The binder covers a patch of a Selenomonas protein-N(Pi)-phosphohistidine--sugar phosphotransferase where helices lie beside strands and loops, mixing aromatic and aliphatic side chains with charged and polar ones. It is a nanobody of 120 residues, numbered sequentially along the chain rather than by an antibody scheme. All structures and binding outcomes here are computed, and none is measured.

Target sequence: MKYSVTFTAIGNFALDLLKNRRSLIIFDKDVHYSYEDVVVSHTKGALNADICAGDRLTIAERTYTVSGVGADANVNLRESGHVTLHFVEEGSEAIVQPGEILLVGSGLPRVMVGDTLTIA

Starting binder: EVQLVESGGGLVQPGRSLTLSCAASGFTASRYLMGWYRQAPGKQRELVAAIIDDLLMYIDSVRGRFTISRDNAKNSIYLQMNSLRPEDTALYYCARGLPLGGSRKDPQYWGQGTQVTVSS

Co-folded model of the target and the binder:
Amino acid sequence: MKYSVTFTAIGNFALDLLKNRRSLIIFDKDVHYSYEDVVVSHTKGALNADICAGDRLTIAERTYTVSGVGADANVNLRESGHVTLHFVEEGSEAIVQPGEILLVGSGLPRVMVGDTLTIA
Amino acid sequence: EVQLVESGGGLVQPGRSLTLSCAASGFTASRYLMGWYRQAPGKQRELVAAIIDDLLMYIDSVRGRFTISRDNAKNSIYLQMNSLRPEDTALYYCARGLPLGGSRKDPQYWGQGTQVTVSS
């Protein structure tokens, strides 16, 4: 278990970004930030090891494979629980951005307060 | 050098309209989530509307009355405010938000604000 957190709040626009841009921005609930309307807040987690391609990310009942990790993603996740999860279909040619983790799998996750996010 | 310059505020009667403008320089606005925030006296600053690409987002209290738009040729964003109410009275700020997949180290920028006063 590299990372395990629970969603605590969903910004007013967060699910619009997930649905329309296949992107979910997460932040530690205890870090002050100006973007709360576009992010999903979560409990503070410890990153026990760096996230790498091939890792498994689970949100609620759906599991995705990490296909790419941006240059800033692990530092941001460790410092503030901040990362953009970008959900791509198999065979996608998406380019990972510095603050992103690319996730391959079927469909978009359910995101509700109380749902868990784990990475192993 | 990043700059955001708001204009178009004023004193108007309830039910009237105003158009706010935000001229951006030093960066390409279409690459960022851009937003309009407002701050009424004694209240916290709140996000009112946001735009990224073709996705337009609004808080419930302004949906159907306010329209955010962008002109890429002028590197500008706008807020059309119709059917104004006294509770819309606030200092309105243009803001450059976090780009999707960006780092928390990306600085947020604000304009100086433009005052909108709705009063009979």

At the start, the binder's CDR2 loop and nearby framework lie against the target helix that carries Phe13, Leu17 and Arg21, while CDR3 reaches from target Tyr35 across Ile25 to Gly99. Each variant makes two swaps in the parent, meaning the best design so far, and is compared with it.

The first variant combines I59Y and L100D. In the parent, Ile59 rests on target Phe13, and Leu100 sits among target Leu17, Arg21 and Ile25. The predicted effect on binding is unfavorable. The variant cannot be placed reliably on the target, so its contacts are unknown. Putting a charge in a largely nonpolar site is a plausible cost, though the tyrosine may contribute.

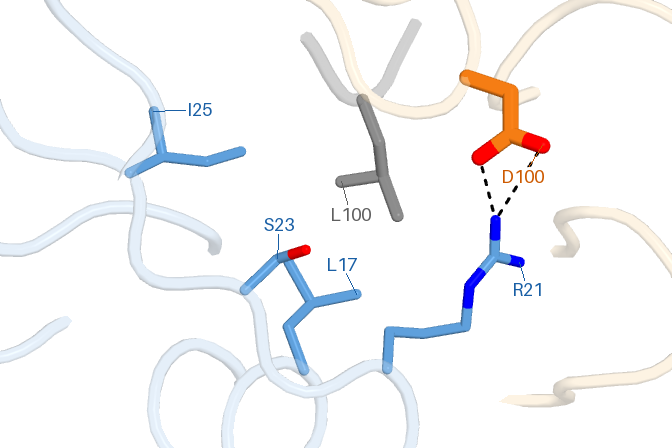
L100D is shown with target Leu17, Arg21, Ser23 and Ile25, with the old side chain gray, the new one orange and target residues blue. These views use one predicted model apiece and draw its polar contacts as dashes; the text goes by what most predictions agree on, which may be fewer bonds.

L33I changes a CDR1 residue that grazes target Val38, and D53R replaces an aspartate that forms a salt bridge with target Arg21. This variant is predicted to bind the target worse. No dependable pose emerges, but arginine would face another positive charge, so repulsion is a reasonable suspect.

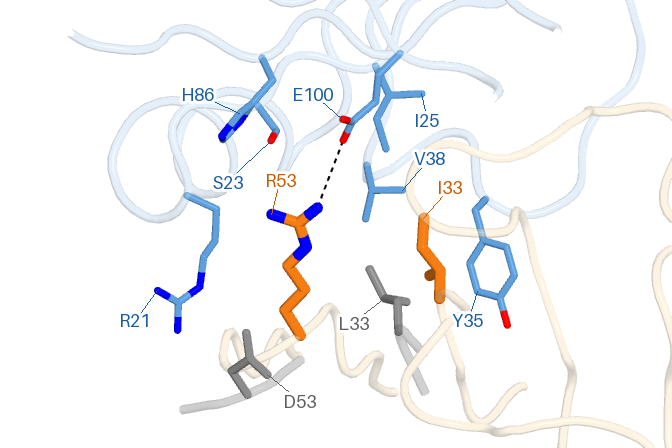
D53R and L33I are shown with target residues including Arg21, Tyr35 and Val38.

L55E alters a leucine lying against target Leu17 and Asn20, while G102H alters a glycine that brushes target His82 and Gly99. The pair appears detrimental to predicted binding. The binding geometry is uncertain, and either lost nonpolar contact or a crowded CDR3 could be responsible.

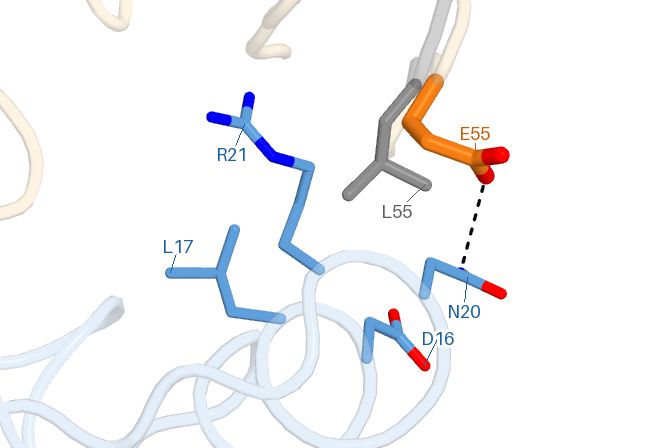
L55E is shown with target Asp16, Leu17, Asn20 and Arg21.

P99T and P107L replace two CDR3 prolines, neither in lasting contact with the target. The binder with these swaps is predicted to outbind the parent, and it becomes the new parent. Thr99 stays off the target, but the backbones of binder Leu107 and Asp106 now hydrogen-bond to target Tyr35. In CDR2, Asp54 gains a salt bridge to target Arg21, and Leu55 leans on that arginine. Removing the proline rings may let the loop settle differently, though neither swap can be credited alone.

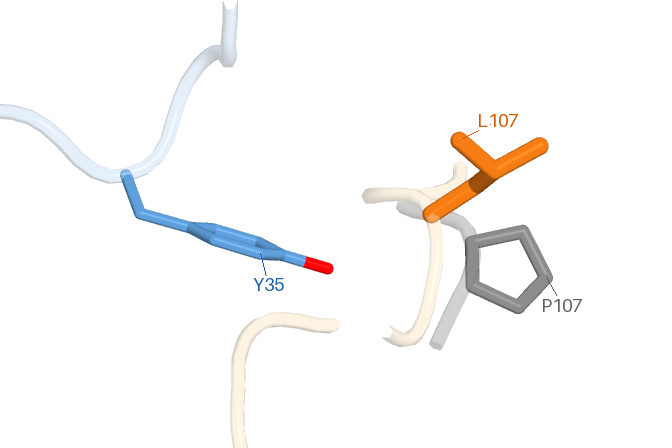
P107L is shown with target Tyr35, with the old binder laid onto the new pose.

L98V shortens a side chain that meets target Ile25 and Tyr35, and G102L enlarges one at the edge of target Asn76 and Gly99. In this variant, the modelled association is weaker than in the parent. Val98 keeps target Tyr35 but misses Ile25, and Leu102 only skims target His82 and Gly99. The variant seems to give up packing without a useful replacement.

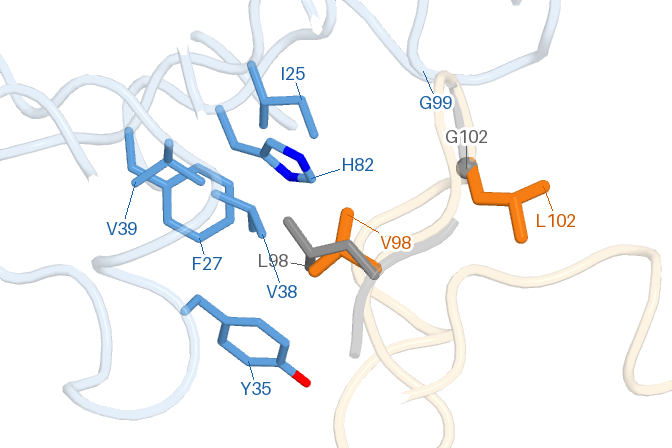
L98V and G102L are shown with target residues including Ile25, Tyr35, His82 and Gly99.

G101H comes with R104L. Binder Gly101 hydrogen-bonds through its backbone to target Thr84 and the backbone of Gly99, while Arg104 lightly touches target Asn76 and His82. If we introduce both swaps, we expect looser binding. His101 lies against target Gln97 without the old hydrogen bonds, and Leu104 meets target Phe27, Asn76 and His82. Binder Leu100 leaves target Arg21 and Ile25, and the Asp54 salt bridge goes, suggesting that the loop is displaced.

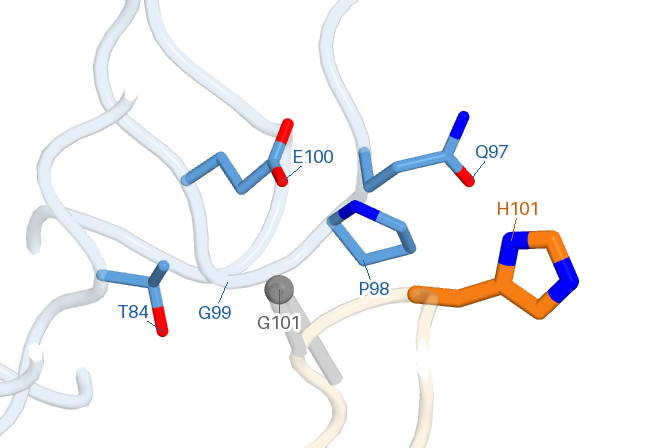
G101H is shown with target Thr84, Gln97, Pro98, Gly99 and Glu100.

G102L is next paired with L107T. Gly102 lies just within reach of target Asn76 and Gly99, and the Leu107 backbone bonds to target Tyr35. The computed call on binding is unfavorable. Leu102 makes only glancing contacts, and binder positions 106 and 107 lose their hydrogen bonds to target Tyr35, although Leu55 gains target Leu17. Both variants carrying G102L fall behind, which casts suspicion on it without isolating it.

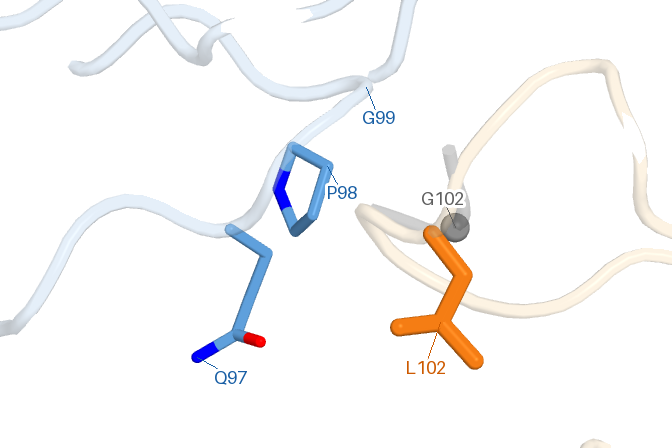
G102L is shown with target Gln97, Pro98 and Gly99.

L55N and L98V change leucines that rest, respectively, on target Asn20 and Arg21 and on target Ile25 and Tyr35. Put simply, this variant is predicted to bind far worse. Both new side chains scarcely reach those partners. Binder Ala50 also loses target Phe13, Asp54 its salt bridge and Asp106 its hydrogen bond. Thinning the packing in two loops at once probably loosens the whole fit.

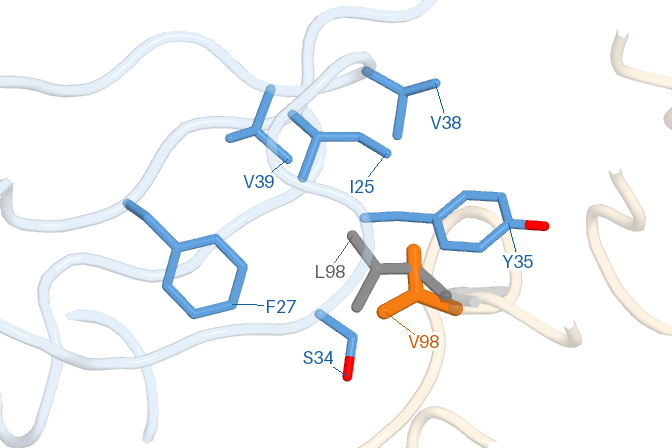
L98V is shown with target residues including Ile25, Phe27, Tyr35 and Val38.

D53E lengthens an acid paired with target Arg21, and L98I reshapes the leucine on target Ile25 and Tyr35. Together they appear inconsequential for predicted binding, and the parent stays. Glu53 keeps the salt bridge, Ile98 keeps the same partners, and Leu55 adds target Leu17. Preserving charge at one site and nonpolar bulk at the other seems sufficient.

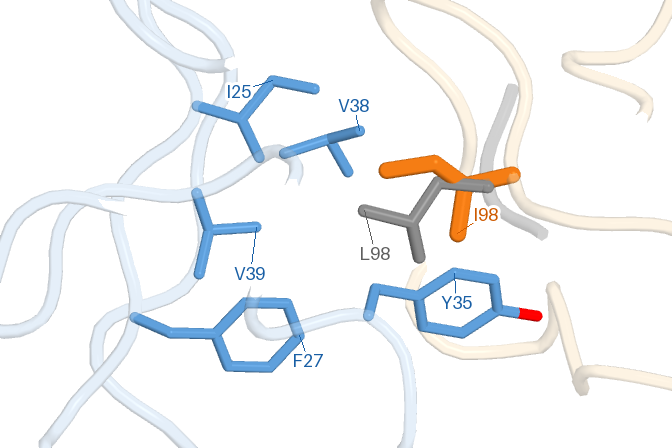
L98I is shown with target Ile25, Phe27, Tyr35, Val38 and Val39.

L98I now accompanies G101M, changing the leucine on target Ile25 and Tyr35 and the glycine bonded to target Thr84 and Gly99. This binder is predicted to underperform the parent by a wide margin. Met101 trades those bonds for contact with target Gln97, and Ile98 lies on target Tyr35 and Val38. Binder Leu100 picks up a backbone bond to target Thr84, while Gln108 loses one to target Tyr35. Since L98I is tolerated alongside D53E, the methionine is the likelier cause.

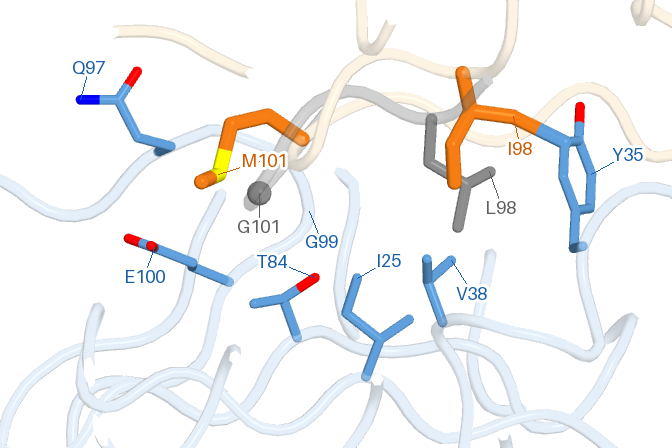
G101M and L98I are shown with target residues including Ile25, Tyr35, Thr84 and Gln97.

I52Y and L100W introduce aromatic rings. Ile52 grazes target Leu17 and Arg21, while Leu100 nestles among target Leu17, Arg21, Ser23 and Ile25. The predicted hold on the target is far weaker than the parent's. Tyr52 reaches target Leu17, but Trp100 moves to target Thr84 and Gln97. Binder Ala50 and Ile59 lose target Phe13, and Met57 loses target Asp16. Tryptophan may be too large for the leucine's site.

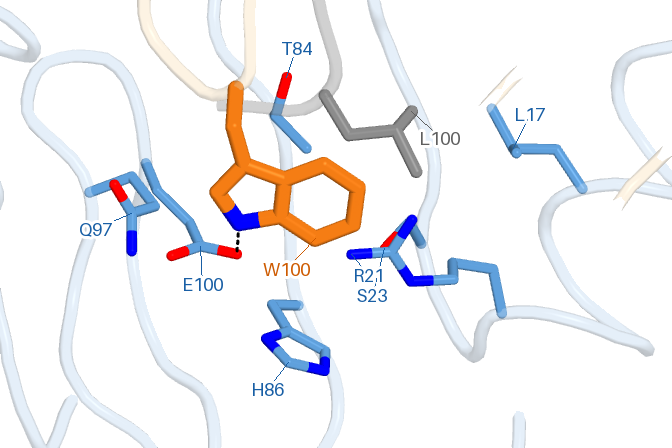
L100W is shown with target residues including Leu17, Arg21, Thr84 and Gln97.

R96H changes a residue that brushes target Tyr35, and Q108R one that lies on target Ser34 and Tyr35, with a backbone bond to the latter. With both introduced, we expect about steady binding, and the parent is kept. His96 has no lasting contact, while Arg108 hydrogen-bonds to target Ser34 and stays on Tyr35. Gains elsewhere, including a salt bridge from binder Arg104 to target Glu79, may offset lost backbone bonds to target Tyr35.

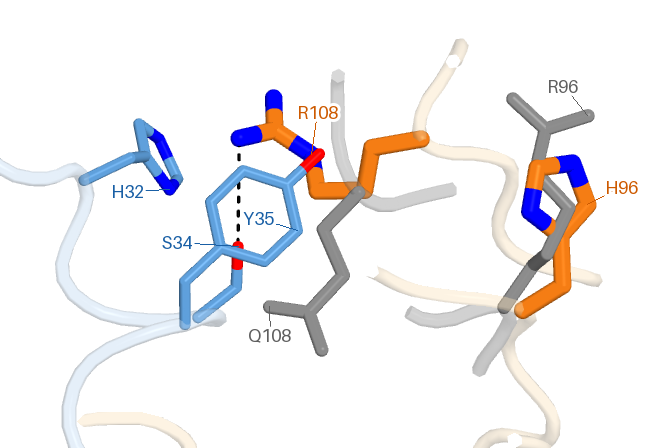
Q108R and R96H are shown with target His32, Ser34 and Tyr35.

G97L replaces a glycine in faint contact with target Tyr35, and K105I a lysine that forms a salt bridge with target Glu79. The predicted effect on binding is strongly favorable, and this variant becomes the parent. Ile105 settles against target Phe27, Tyr35 and His82, while Leu97 just reaches target Val38. Covering those rings plausibly repays the lost salt bridge, although Leu97 may also help by restraining the loop.

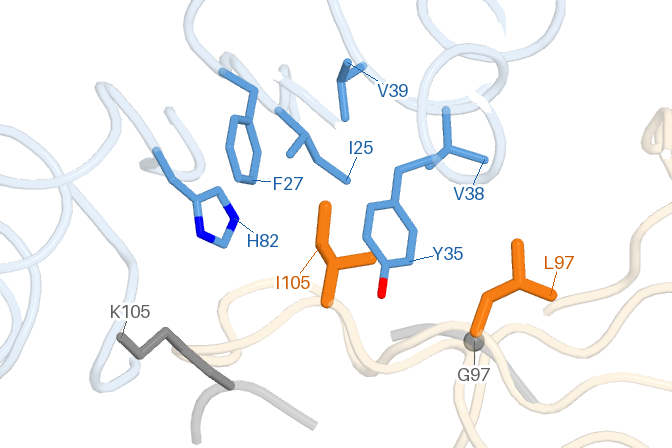
K105I and G97L are shown with target residues including Phe27, Tyr35, Val38 and His82, with the old binder laid onto the new pose.

D53G changes an acid paired with target Arg21, and S103F a serine that hydrogen-bonds to target Asp72 and, through its backbone, Asn76. The upshot is worse predicted binding. Gly53 hardly meets the arginine, and Phe103 finds no stable partner. Binder Asp54 and Leu55 also lose target Arg21. Missing polar contacts at either site could explain the result.

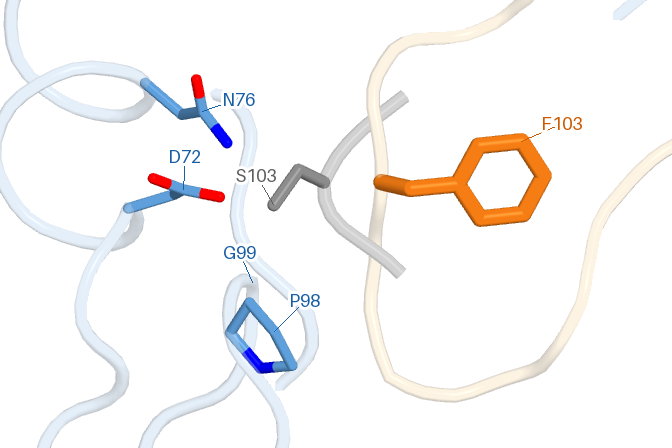
S103F is shown with target Asp72, Asn76, Pro98 and Gly99.

A50Y and M57H change residues that both lie on target Phe13, with Met57 also touching target Asp16 and Leu17. In the model, the pair appears highly detrimental to binding. Both new rings still meet target Phe13, and His57 hydrogen-bonds to target Asp16, but binder Ile59 loses the phenylalanine and Asp53 its salt bridge. The rings may push CDR2 out of its close fit against the helix.

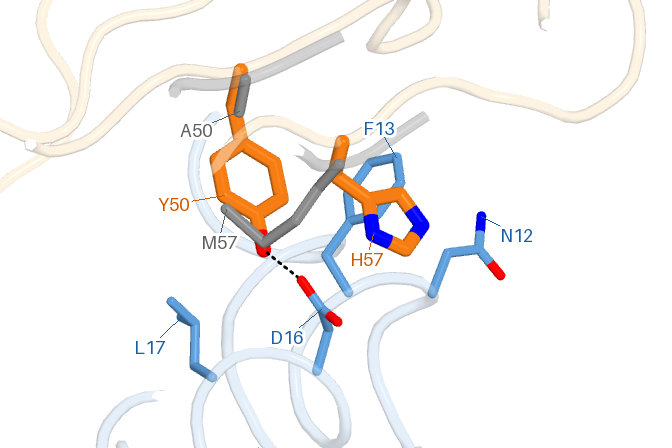
M57H and A50Y are shown with target Asn12, Phe13, Asp16 and Leu17.

G101P replaces the glycine whose backbone pairs with that of target Gly99, and D106S an aspartate that now only grazes target Tyr35. This binder is predicted to fall far short of the parent. Ser106 keeps the faint contact, but Pro101 lacks the hydrogen bond. Binder Leu98 loses target Ile25, and Asp54 and Leu100 lose target Arg21. As with histidine and methionine, position 101 seems to need the small size or backbone freedom of glycine.

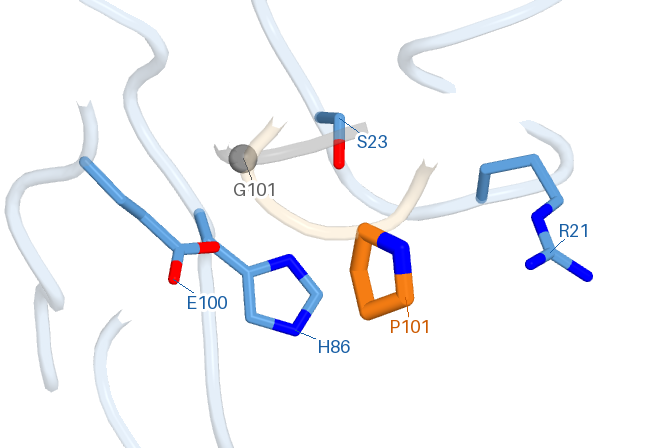
G101P is shown with target Arg21, Ser23, His86 and Glu100, with the old binder laid onto the new pose.

L97Y and R104H change residues in light contact with target Val38 and His82, respectively. Here the computed association is much weaker than in the parent. Tyr97 presses on target Tyr35 and Val38, His104 has no regular partner, and binder Leu98 loses target Ile25. The tyrosine may displace its neighbor, but the contacts do not fully explain so large a drop.

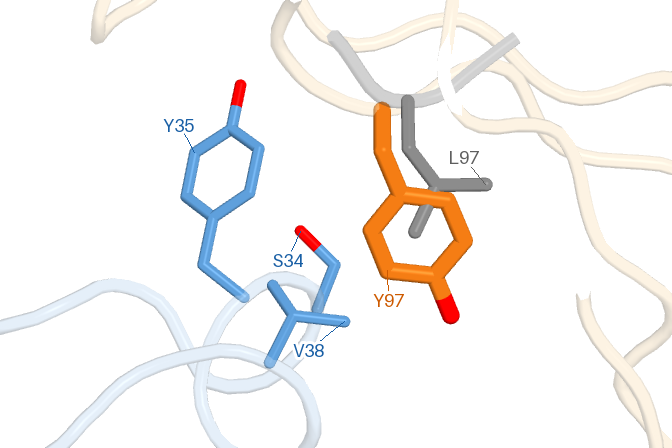
L97Y is shown with target Ser34, Tyr35 and Val38.

L100F changes the leucine among target Leu17, Arg21, Ser23 and Ile25, and S103N the serine bonded to target Asp72 and Asn76. If we make these swaps, we expect much looser binding. Phe100 keeps the same neighbors, but Asn103 loses the hydrogen bonds. Binder Asp54 and Leu55 let go of target Arg21 as Ile52 moves against it. The cost may come from the lost bonds, from the ring disturbing the arginine, or both.

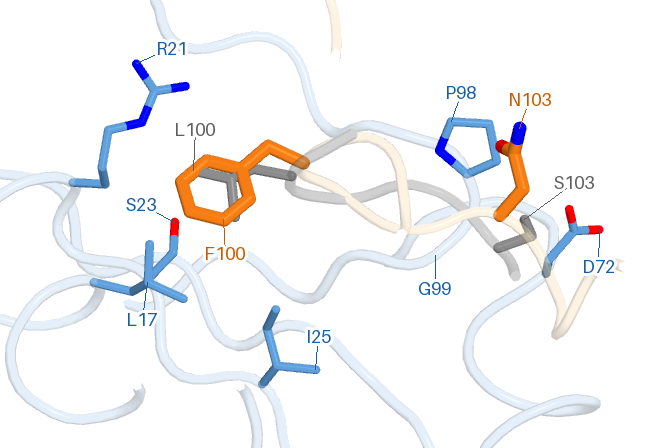
L100F and S103N are shown with target residues including Leu17, Arg21, Ile25 and Asp72.

D54E lengthens an acid that bridges to target Arg21, and L55Q replaces the leucine on target Asn20 and Arg21. The computed verdict on binding is unfavorable. Glu54 has no steady partner, while Gln55 keeps target Asn20 and bonds to the backbone of target Asp16. Binder Leu47 adds a backbone bond to target Asp37. These gains apparently fail to replace the hold on the arginine.

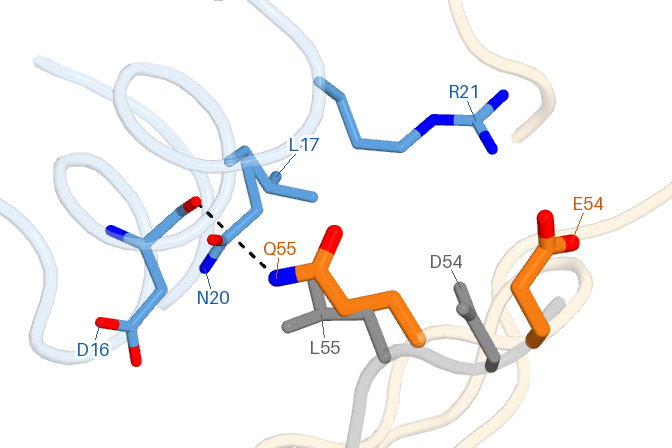
L55Q and D54E are shown with target Asp16, Leu17, Asn20 and Arg21.

The best design overall carries G97L, P99T, K105I and P107L. It is predicted to bind far better than the start, and its interface is modelled with confidence.

Final binder: EVQLVESGGGLVQPGRSLTLSCAASGFTASRYLMGWYRQAPGKQRELVAAIIDDLLMYIDSVRGRFTISRDNAKNSIYLQMNSLRPEDTALYYCARLLTLGGSRIDLQYWGQGTQVTVSS

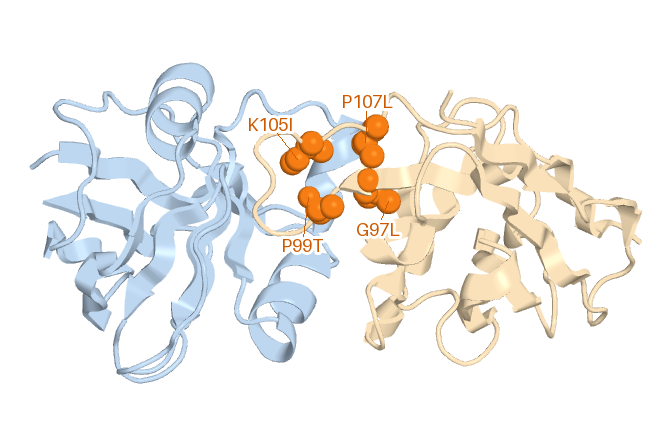
The whole final complex is shown with the target pale blue, the binder pale orange and the side chains that differ from the start as orange spheres.

Because the swaps come in pairs, preferences at single positions are inferences. Along the target helix from Phe13 to Arg21, the predictions favor a close nonpolar fit flanked by acids. A small binder Ala50 joins Leu47, Met57 and Ile59 around target Phe13, and binder Leu55 covers target Asn20 and Arg21. Binder Asp53 and Asp54 pair with that arginine, with glutamate apparently acceptable at 53. In the framework, binder Tyr37 and Trp110 engage target Ser34.

In CDR3, the predictions favor medium-sized aliphatic side chains: leucine or isoleucine at 98 against target Ile25, leucine at 100 between target Leu17 and Ile25, and isoleucine at 105 against target Phe27, Tyr35 and His82, together with leucine at 97. They also favor glycine at 101 for backbone pairing with target Gly99, serine at 103 for hydrogen bonds to target Asp72 and Asn76, and threonine and leucine over the prolines at 99 and 107.

The lower-ranked variants argue against removing or reversing the charge at binder position 53, putting polar residues at 55 or 100, shortening 98 to valine, replacing the glycines at 101 or 102, and adding aromatic bulk at 50, 97, 100 or 103. New contacts tend not to help predicted binding when they cost the binder its hold on target Phe13, Arg21 or Ile25.